The target is a capsid protein from Weissella: MDLLNQLAKKVNQLDLSEPLTKSNINADYKFGIYTLPGSKIVEEDMAGNQEKLIPIEIAYRSNDYTKATNMLTQVSDMLNNLSQLDTDESYSFNRLDIEPQPYATGLMINDEGVFLLDFSVTITTKKERVYD

The starting antibody Fv, with each chain numbered sequentially, is: VH: QVQLVQSGAEVKKPGSSVKVSCKASGGSFSRNYYHWVRQAPGQGLEWMGGILPMYDTLDYNQRFKGRVTITADESTSTAYMELSSLRSEDTAVYYCARGDEENRNLNTPAYWGQGTLVTVSS VL: DIVMTQTPLSLSVTPGQPASISCRSSQSLLFGDGFTPLHWYLQKPGQSPQLLIYFASNRDSGVPDRFSGSGSGTDFTLKISRVEAEDVGVYYCMQTRQIPDTFGQGTKLEIK

Structure prediction before any mutation:
Amino acid sequence: MDLLNQLAKKVNQLDLSEPLTKSNINADYKFGIYTLPGSKIVEEDMAGNQEKLIPIEIAYRSNDYTKATNMLTQVSDMLNNLSQLDTDESYSFNRLDIEPQPYATGLMINDEGVFLLDFSVTITTKKERVYD
Amino acid sequence: QVQLVQSGAEVKKPGSSVKVSCKASGGSFSRNYYHWVRQAPGQGLEWMGGILPMYDTLDYNQRFKGRVTITADESTSTAYMELSSLRSEDTAVYYCARGDEENRNLNTPAYWGQGTLVTVSS
Amino acid sequence: DIVMTQTPLSLSVTPGQPASISCRSSQSLLFGDGFTPLHWYLQKPGQSPQLLIYFASNRDSGVPDRFSGSGSGTDFTLKISRVEAEDVGVYYCMQTRQIPDTFGQGTKLEIK
């Protein structure tokens, strides 16, 4: 499932000052996208197709509060208008629901602040069938 | 209803080690920063270090010179603090405390455990 | 290390009267132009610390509005507009701007 890669590709089309990578933020990585705990199945049909809600977070580490908040707001605006997403065909993209505005966490890594943007993506996965 | 429940009081001899546990319930275990803070009898609060499991972030107060080891076990939602080479001045109540993701404040110690008294005596 | 200095270290207040506690940091706690990671705690007798104010001026959920925090840079103040009997305990300021995190020495508040 390439969901995070496809989301990162969309964000990187904004030509921001830092590339977004599929990584947790730490001393080495300043701009990352990853899943949060709490993924859940919200619906399953009689054919076994499952609608899943996947909470996702984009994190940016910076000592420039205004730059960080402006950058994550641009990302938020793009994601809020996202109507479709390419996939590797292991799932289909249903919708993206963006949580409240970007925020500073109070967490410091290498004397830089951590800023977050939270959202969720709802996808449908196809259950594998076994034929006799 | 975030709750942090710590392990029980311990009596230790000088030179030994103690490992205090902090079991978290409510909210996401790995997304919050877990602080360890101690308080010697009649004294103020002293920050020892902390861990943010999701980012593999591990921070120590250098005052303890590598005597502190902080870990987390996501499968049991439990943070641990181990203090080695114990001395009588390490007698204190040891607290764990957690950030408040519900208020977008992952780092500020908002929820506190009940404390664990560690007594070091010969 | 950032040193946090509280004044006064002890305070005796008649119920219903205001109280004010000062906290000074040895260096600025301001992060950019955005926020100040300075927090206030109350430790009631025999209890764990409880958060009152975070980021200098934000009241934690469930904290009465008689508590307020102010200040910027290096000088911070916790105010209690009308002290009640339940406010007895030791008050601490804490900075989380720089590792190691540090606390003030504490201010013991007593009722006259």

All structures and changes in binding described here are computed predictions, not measurements.

What happens with glycine in place of heavy-chain Asn107, a CDR-H3 residue that rests against the target's Gly106 and Leu107 and hydrogen-bonds to the backbone of the former? Predicted binding is improved, and this mutant becomes the template, the design that receives further edits. The glycine makes a backbone-to-backbone hydrogen bond with target Thr105, while heavy-chain Leu106 trades target Leu116 for target Leu107. Heavy-chain Tyr55 loses some contacts, but removing the side chain probably lets CDR-H3 fit this target loop more comfortably.

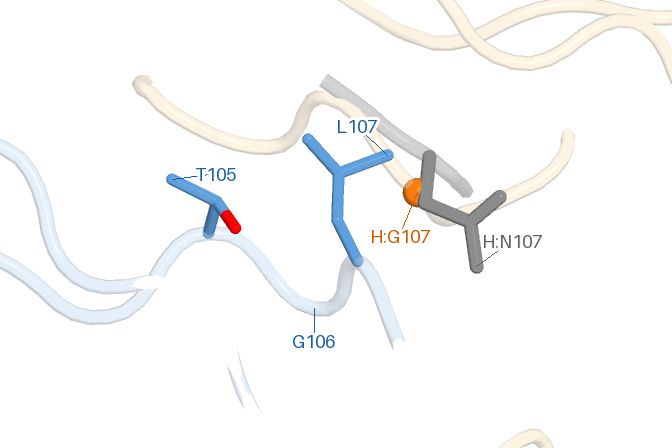
Glycine in place of heavy-chain Asn107, with the old residue gray, the new one orange, and target Thr105, Gly106 and Leu107 blue. In every panel, a dashed line is a polar contact in that particular model; some don't hold up in repeat predictions, and the text doesn't count them.

How does the template respond to methionine in place of heavy-chain Leu52, valine in place of light-chain Gly34 and methionine in place of light-chain Arg97? On the target, the leucine contacts Leu107, the glycine grazes Tyr65, and the arginine grazes Met108 and Asp111. The mutant underperforms in silico and is set aside. Heavy-chain Met52 keeps the leucine's contact and the valine meets target Tyr65, but light-chain Asp33 loses its hydrogen bond to target Thr66. The valine may disturb CDR-L1, although the edits cannot be judged separately.

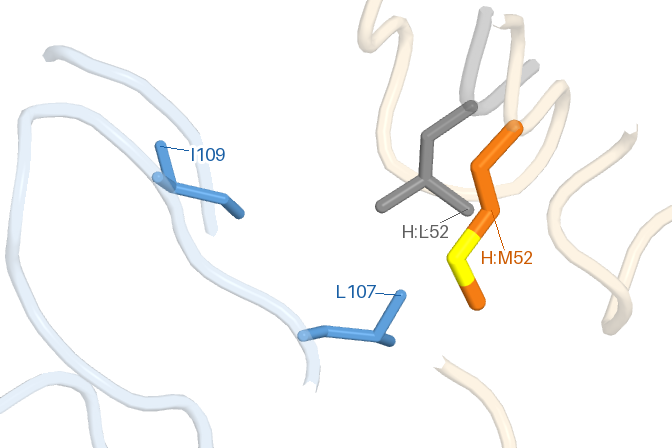
Methionine in place of heavy-chain Leu52, near target Leu107 and Ile109.

What about lysine in place of heavy-chain Arg31, leucine in place of light-chain Asp33 and valine in place of light-chain Thr96? The arginine, in CDR-H1, forms salt bridges with target Glu57 and Asp118 and hydrogen-bonds to target Tyr103. The aspartate bonds to target Thr66, and the threonine skims target Gly106 and Met108. The predicted loss is large, and the antibody cannot be placed reliably. Lysine keeps the charge but may not bridge several partners as arginine's broad tip does; removing the aspartate could also contribute.

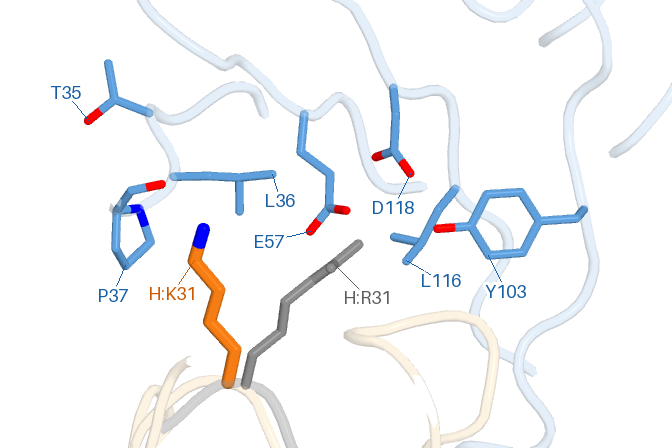
Lysine in place of heavy-chain Arg31, laid onto the template's pose near target Glu57, Tyr103 and Asp118.

What follows from threonine in place of heavy-chain Ser28, phenylalanine in place of heavy-chain Met54 and lysine in place of light-chain Gln98? The serine brushes target Pro37, the methionine in CDR-H2 lies against target Tyr34 with a backbone hydrogen bond to target Asn24, and the glutamine has no consistent partner. The calculation favors this mutant, making it the template. The new residues behave much like the old, but hydrogen bonds appear from light-chain Phe31 to target Tyr65, and from light-chain Gly32 and Arg97 to target Asn63. The light chain may be better seated, though no single edit can claim the credit.

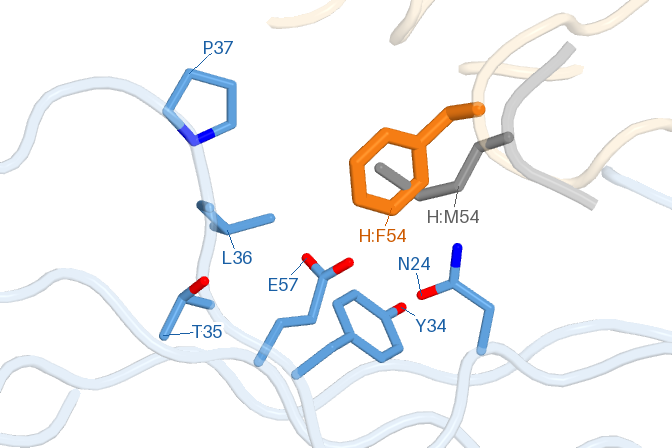
Phenylalanine in place of heavy-chain Met54, near target Asn24, Tyr34 and Leu36.

How does a mutant fare with tryptophan in place of heavy-chain Tyr33, tyrosine in place of light-chain Phe31 and proline in place of light-chain Phe55? In that order, the old rings touch target Leu107; target Asn63, Met108 and Gly113; and target Thr105 and Gly106. It is predicted to bind far worse, and no dependable arrangement of the complex emerges. The enlarged side chains might crowd the interface, or proline might distort CDR-L2.

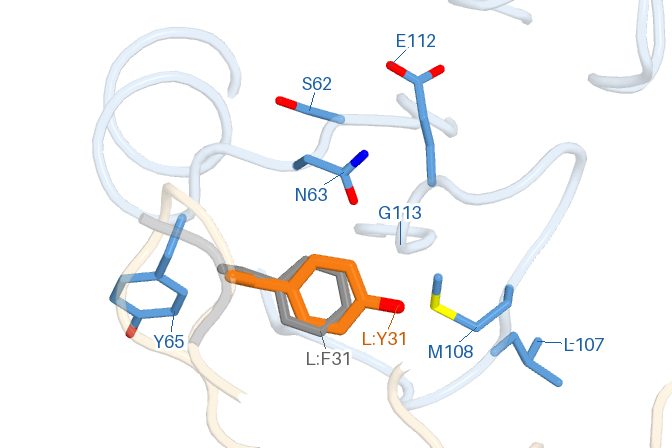
Tyrosine in place of light-chain Phe31, laid onto the template's pose near target Asn63, Tyr65 and Met108.

What does leucine in place of light-chain Phe35 do, where the CDR-L1 ring covers target Tyr65, Ala104 and Gly106? Predicted binding is sharply reduced. Of these partners, leucine reaches only the tyrosine, and light-chain Phe31 and Gly32 lose their backbone hydrogen bonds to the target. A broad, flat ring apparently spans this patch and supports its own loop in a way that a branched side chain cannot.

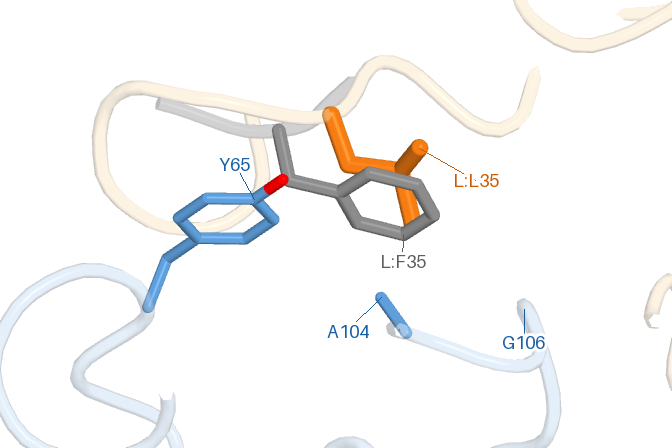
Leucine in place of light-chain Phe35, near target Tyr65, Ala104 and Gly106.

What comes of proline in place of heavy-chain Tyr33, asparagine in place of heavy-chain Gly107 and glutamate in place of light-chain Asp60? The tyrosine touches target Leu107, the glycine bonds to the backbone of target Thr105, and the aspartate makes no lasting contact. This mutant is strongly disfavored by the calculation. Proline does not engage the target, asparagine exchanges the backbone bond for contact with target Leu107, and CDR-L1 loses hydrogen bonds. Asparagine is a likely contributor, since it reverses the earlier glycine edit.

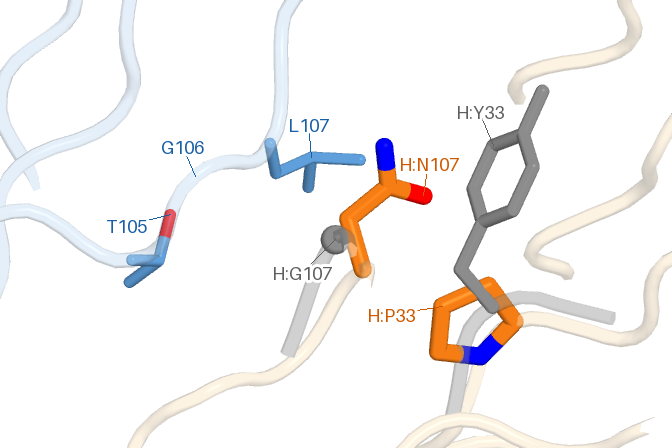
Asparagine in place of heavy-chain Gly107 and proline in place of heavy-chain Tyr33, near target Thr105, Gly106 and Leu107.

And leucine in place of heavy-chain Pro53, with methionine in place of heavy-chain Phe54 and glutamine in place of light-chain Phe55? The proline has no regular target partner, the heavy-chain ring meets target Tyr34, and the light-chain ring meets target Thr105 and Gly106. The mutant outperforms the template in silico and replaces it. Leucine stays out of steady contact, methionine keeps the same partners, and glutamine only brushes the target. Some contacts elsewhere disappear, but heavy-chain Arg31 regains its bonds to target Tyr103 and Asp118, and heavy-chain Thr28 settles against target Pro37. The benefit may therefore be indirect, and it belongs to the combination.

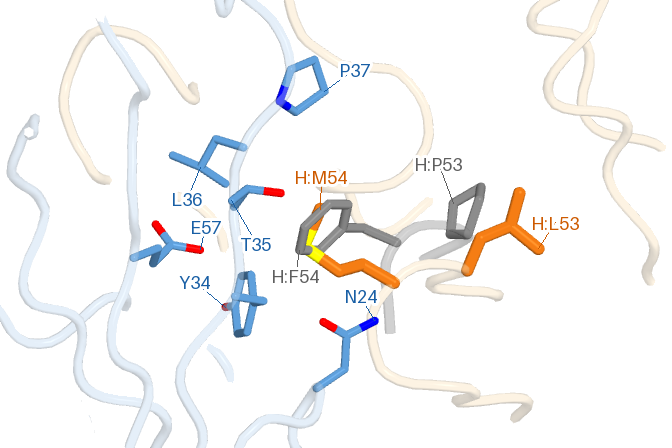
Methionine in place of heavy-chain Phe54 and leucine in place of heavy-chain Pro53, near target Asn24, Tyr34 and Pro37.

What is the effect of valine in place of heavy-chain Tyr33, threonine in place of heavy-chain Met54 and valine in place of light-chain Pro37? The old side chains respectively touch target Leu107, Tyr34 and, faintly, Met108. The result is a predicted loss, so the template stands. Threonine preserves methionine's contacts, heavy-chain Val33 hardly reaches target Leu107, and light-chain Val37 remains peripheral. These small differences do not clearly explain the outcome.

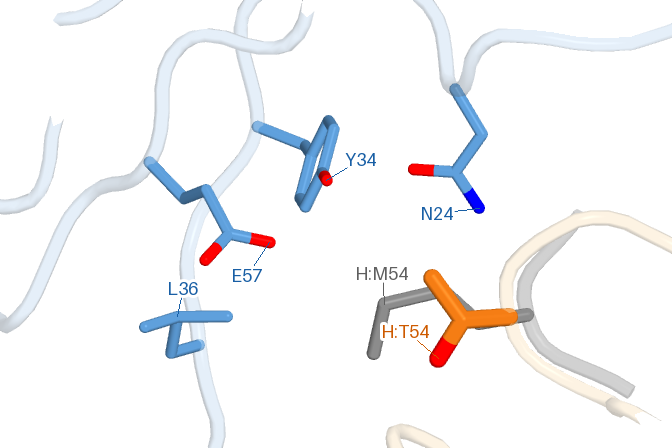
Threonine in place of heavy-chain Met54, near target Asn24, Tyr34 and Leu36.

Where does tyrosine in place of heavy-chain Arg31 lead, given the arginine's bonds to target Glu57, Asp118 and Tyr103? Predicted binding is greatly reduced. Tyrosine finds no stable partner and the antibody shifts, separating heavy-chain Tyr55 from target Tyr34 and heavy-chain Arg104 from target Pro100. This lone edit suggests that arginine anchors the antibody at an acidic patch, where a neutral ring cannot supply salt bridges.

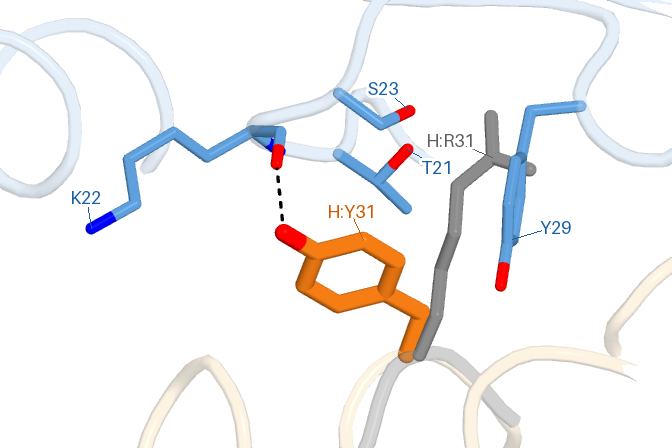
Tyrosine in place of heavy-chain Arg31, with the template laid onto the mutant's pose, near target Thr21, Lys22, Ser23 and Tyr29.

How about serine in place of heavy-chain Gly107, whose backbone bonds to that of target Thr105? The mutant underperforms by a wide margin in silico. Like the starting asparagine, serine touches target Gly106 and Leu107 and bonds to the backbone of the former, while the bond to target Thr105 disappears. Even a small side chain seems to obstruct the backbone pairing, and its added contacts do not compensate.

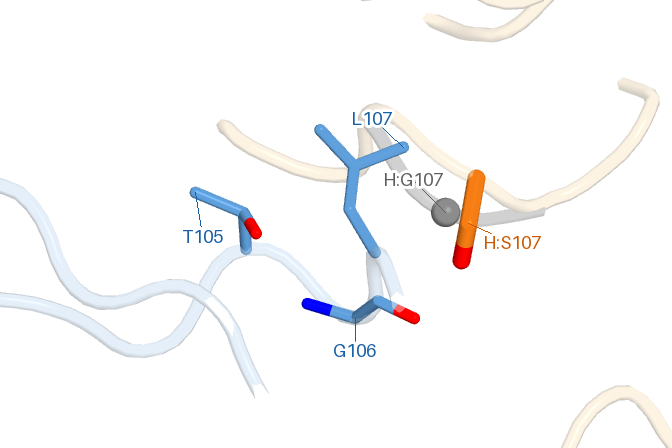
Serine in place of heavy-chain Gly107, near target Thr105, Gly106 and Leu107.

What results from valine in place of heavy-chain Arg104, serine in place of light-chain Pro37 and leucine in place of light-chain Lys98? The arginine, in CDR-H3, lies along target Pro100 and Tyr103, the proline grazes target Met108, and the lysine, in CDR-L3, meets target Asp111. A large predicted loss follows, with no trustworthy structure of the complex. Valine may be too short, and leucine may suit an acidic neighbor poorly, but neither edit is tested alone.

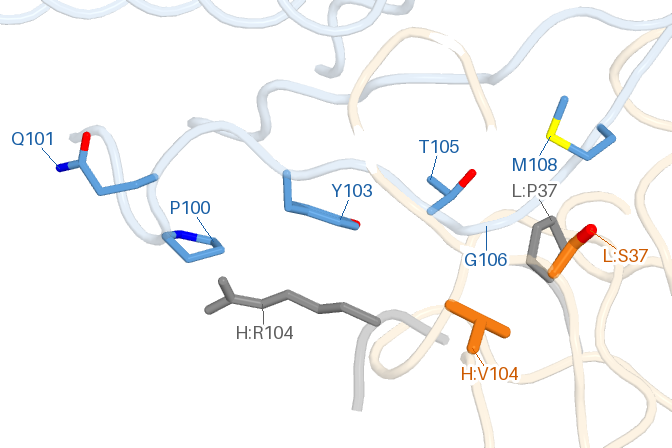
Valine in place of heavy-chain Arg104 and serine in place of light-chain Pro37, laid onto the template's pose near target Pro100, Tyr103 and Met108.

What if the only edit is proline in place of heavy-chain Tyr33, the CDR-H1 ring beside target Leu107? Predicted binding is essentially unchanged, and the template is kept. Proline makes only glancing contact there, while heavy-chain Arg31 picks up target Leu36. The ring thus appears dispensable, which strengthens the suspicion that heavy-chain Asn107 hurt the earlier mutant containing this proline.

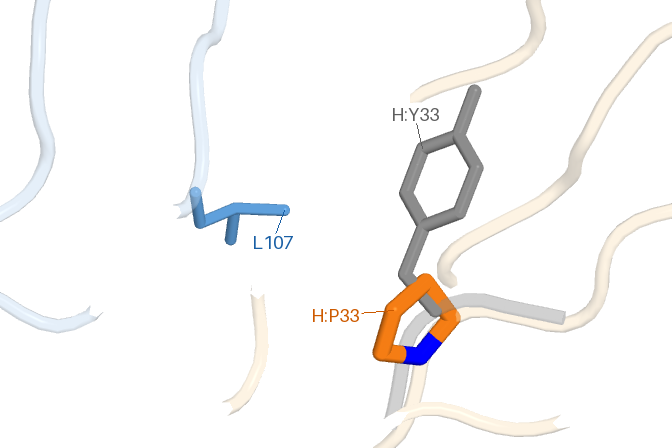
Proline in place of heavy-chain Tyr33, near target Leu107.

How does glutamate fare in place of heavy-chain Tyr55, a CDR-H2 residue that nestles among target Ile25, Tyr34, Ile109 and Val114 and hydrogen-bonds to that target tyrosine? The calculation strongly disfavors it. Glutamate retains only target Ile25, and heavy-chain Leu52 parts from target Leu107. The likely cost is placing a charge in a largely hydrophobic pocket while removing the ring that fills it.

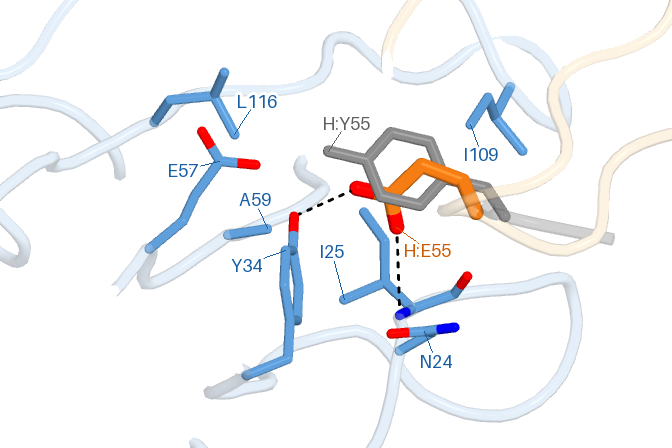
Glutamate in place of heavy-chain Tyr55, near target Ile25, Tyr34, Glu57 and Ile109.

What happens when the heavy chain takes tyrosine in place of Met54, arginine in place of Tyr55 and tyrosine in place of Gly107? The first two old residues meet the target around its Tyr34, and the glycine pairs with target Thr105. This mutant is predicted to bind much worse, and its position on the target is uncertain. Losing the pocket's ring and replacing the glycine are both plausible causes, judging from the single edits at those positions.

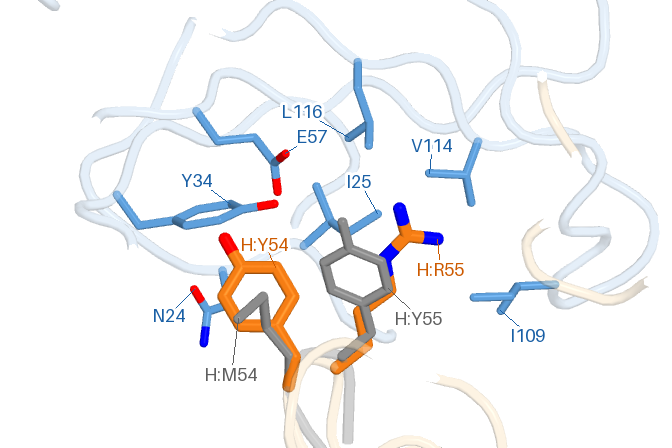
Arginine in place of heavy-chain Tyr55 and tyrosine in place of heavy-chain Met54, laid onto the template's pose near target Asn24, Ile25 and Tyr34.

And when the light chain takes leucine in place of Phe35, leucine in place of Pro37 and phenylalanine in place of Gln55? The old ring covers target Tyr65, Ala104 and Gly106, the proline skims target Met108, and the glutamine skims target Thr105 and Gly106. The predicted loss is large. The antibody adopts a different pose, with each new residue against target Leu107. Removing the ring, already costly alone, may help dislodge it.

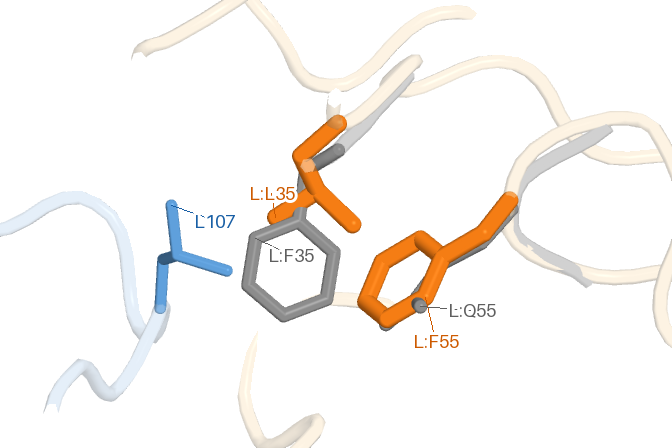
Leucine in place of light-chain Phe35 and phenylalanine in place of light-chain Gln55, with the template laid onto the mutant's pose, near target Leu107.

The best design overall, predicted to bind far better than the start, carries heavy-chain Thr28, Leu53 and Gly107 with light-chain Gln55 and Lys98: VH: QVQLVQSGAEVKKPGSSVKVSCKASGGTFSRNYYHWVRQAPGQGLEWMGGILLMYDTLDYNQRFKGRVTITADESTSTAYMELSSLRSEDTAVYYCARGDEENRNLGTPAYWGQGTLVTVSS VL: DIVMTQTPLSLSVTPGQPASISCRSSQSLLFGDGFTPLHWYLQKPGQSPQLLIYQASNRDSGVPDRFSGSGSGTDFTLKISRVEAEDVGVYYCMQTRKIPDTFGQGTKLEIK

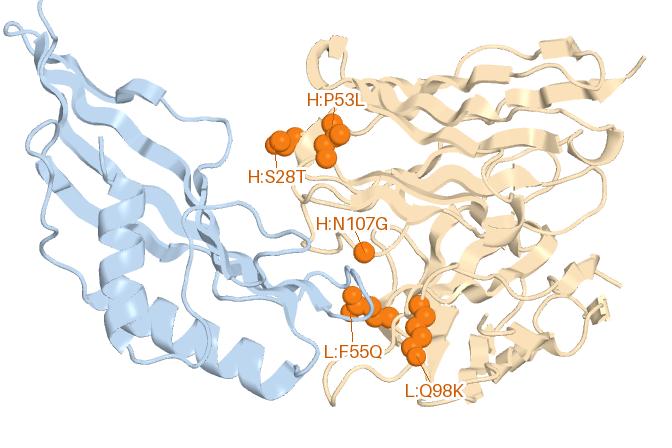
The whole final complex, with the target pale blue, the antibody pale orange and side chains that differ from the start as orange spheres.

Against this target, the predictions most clearly favor four features. Heavy-chain Arg31 supplies a positive, hydrogen-bonding tip to target Glu57, Asp118 and Tyr103. Heavy-chain Tyr55 puts a ring in the hydrophobic pocket around target Ile25 and Tyr34. Heavy-chain Gly107, having no side chain, joins heavy-chain Leu106 in pairing with the backbone of target Thr105. Light-chain Phe35 lays a flat aromatic face across target Tyr65, Ala104 and Gly106.

With less certainty, because they change only alongside other residues, the predictions also favor keeping the long heavy-chain Arg104 against target Pro100 and Tyr103, and the ring of light-chain Phe31 near target Met108. There is more freedom at heavy-chain position 33, which tolerates proline, and at heavy-chain position 54, where methionine and phenylalanine each appear in favored mutants. The calculations argue against trading the anchoring arginine for a neutral ring, putting a charge in the hydrophobic pocket, shrinking light-chain Phe35, or adding even a small side chain at heavy-chain position 107.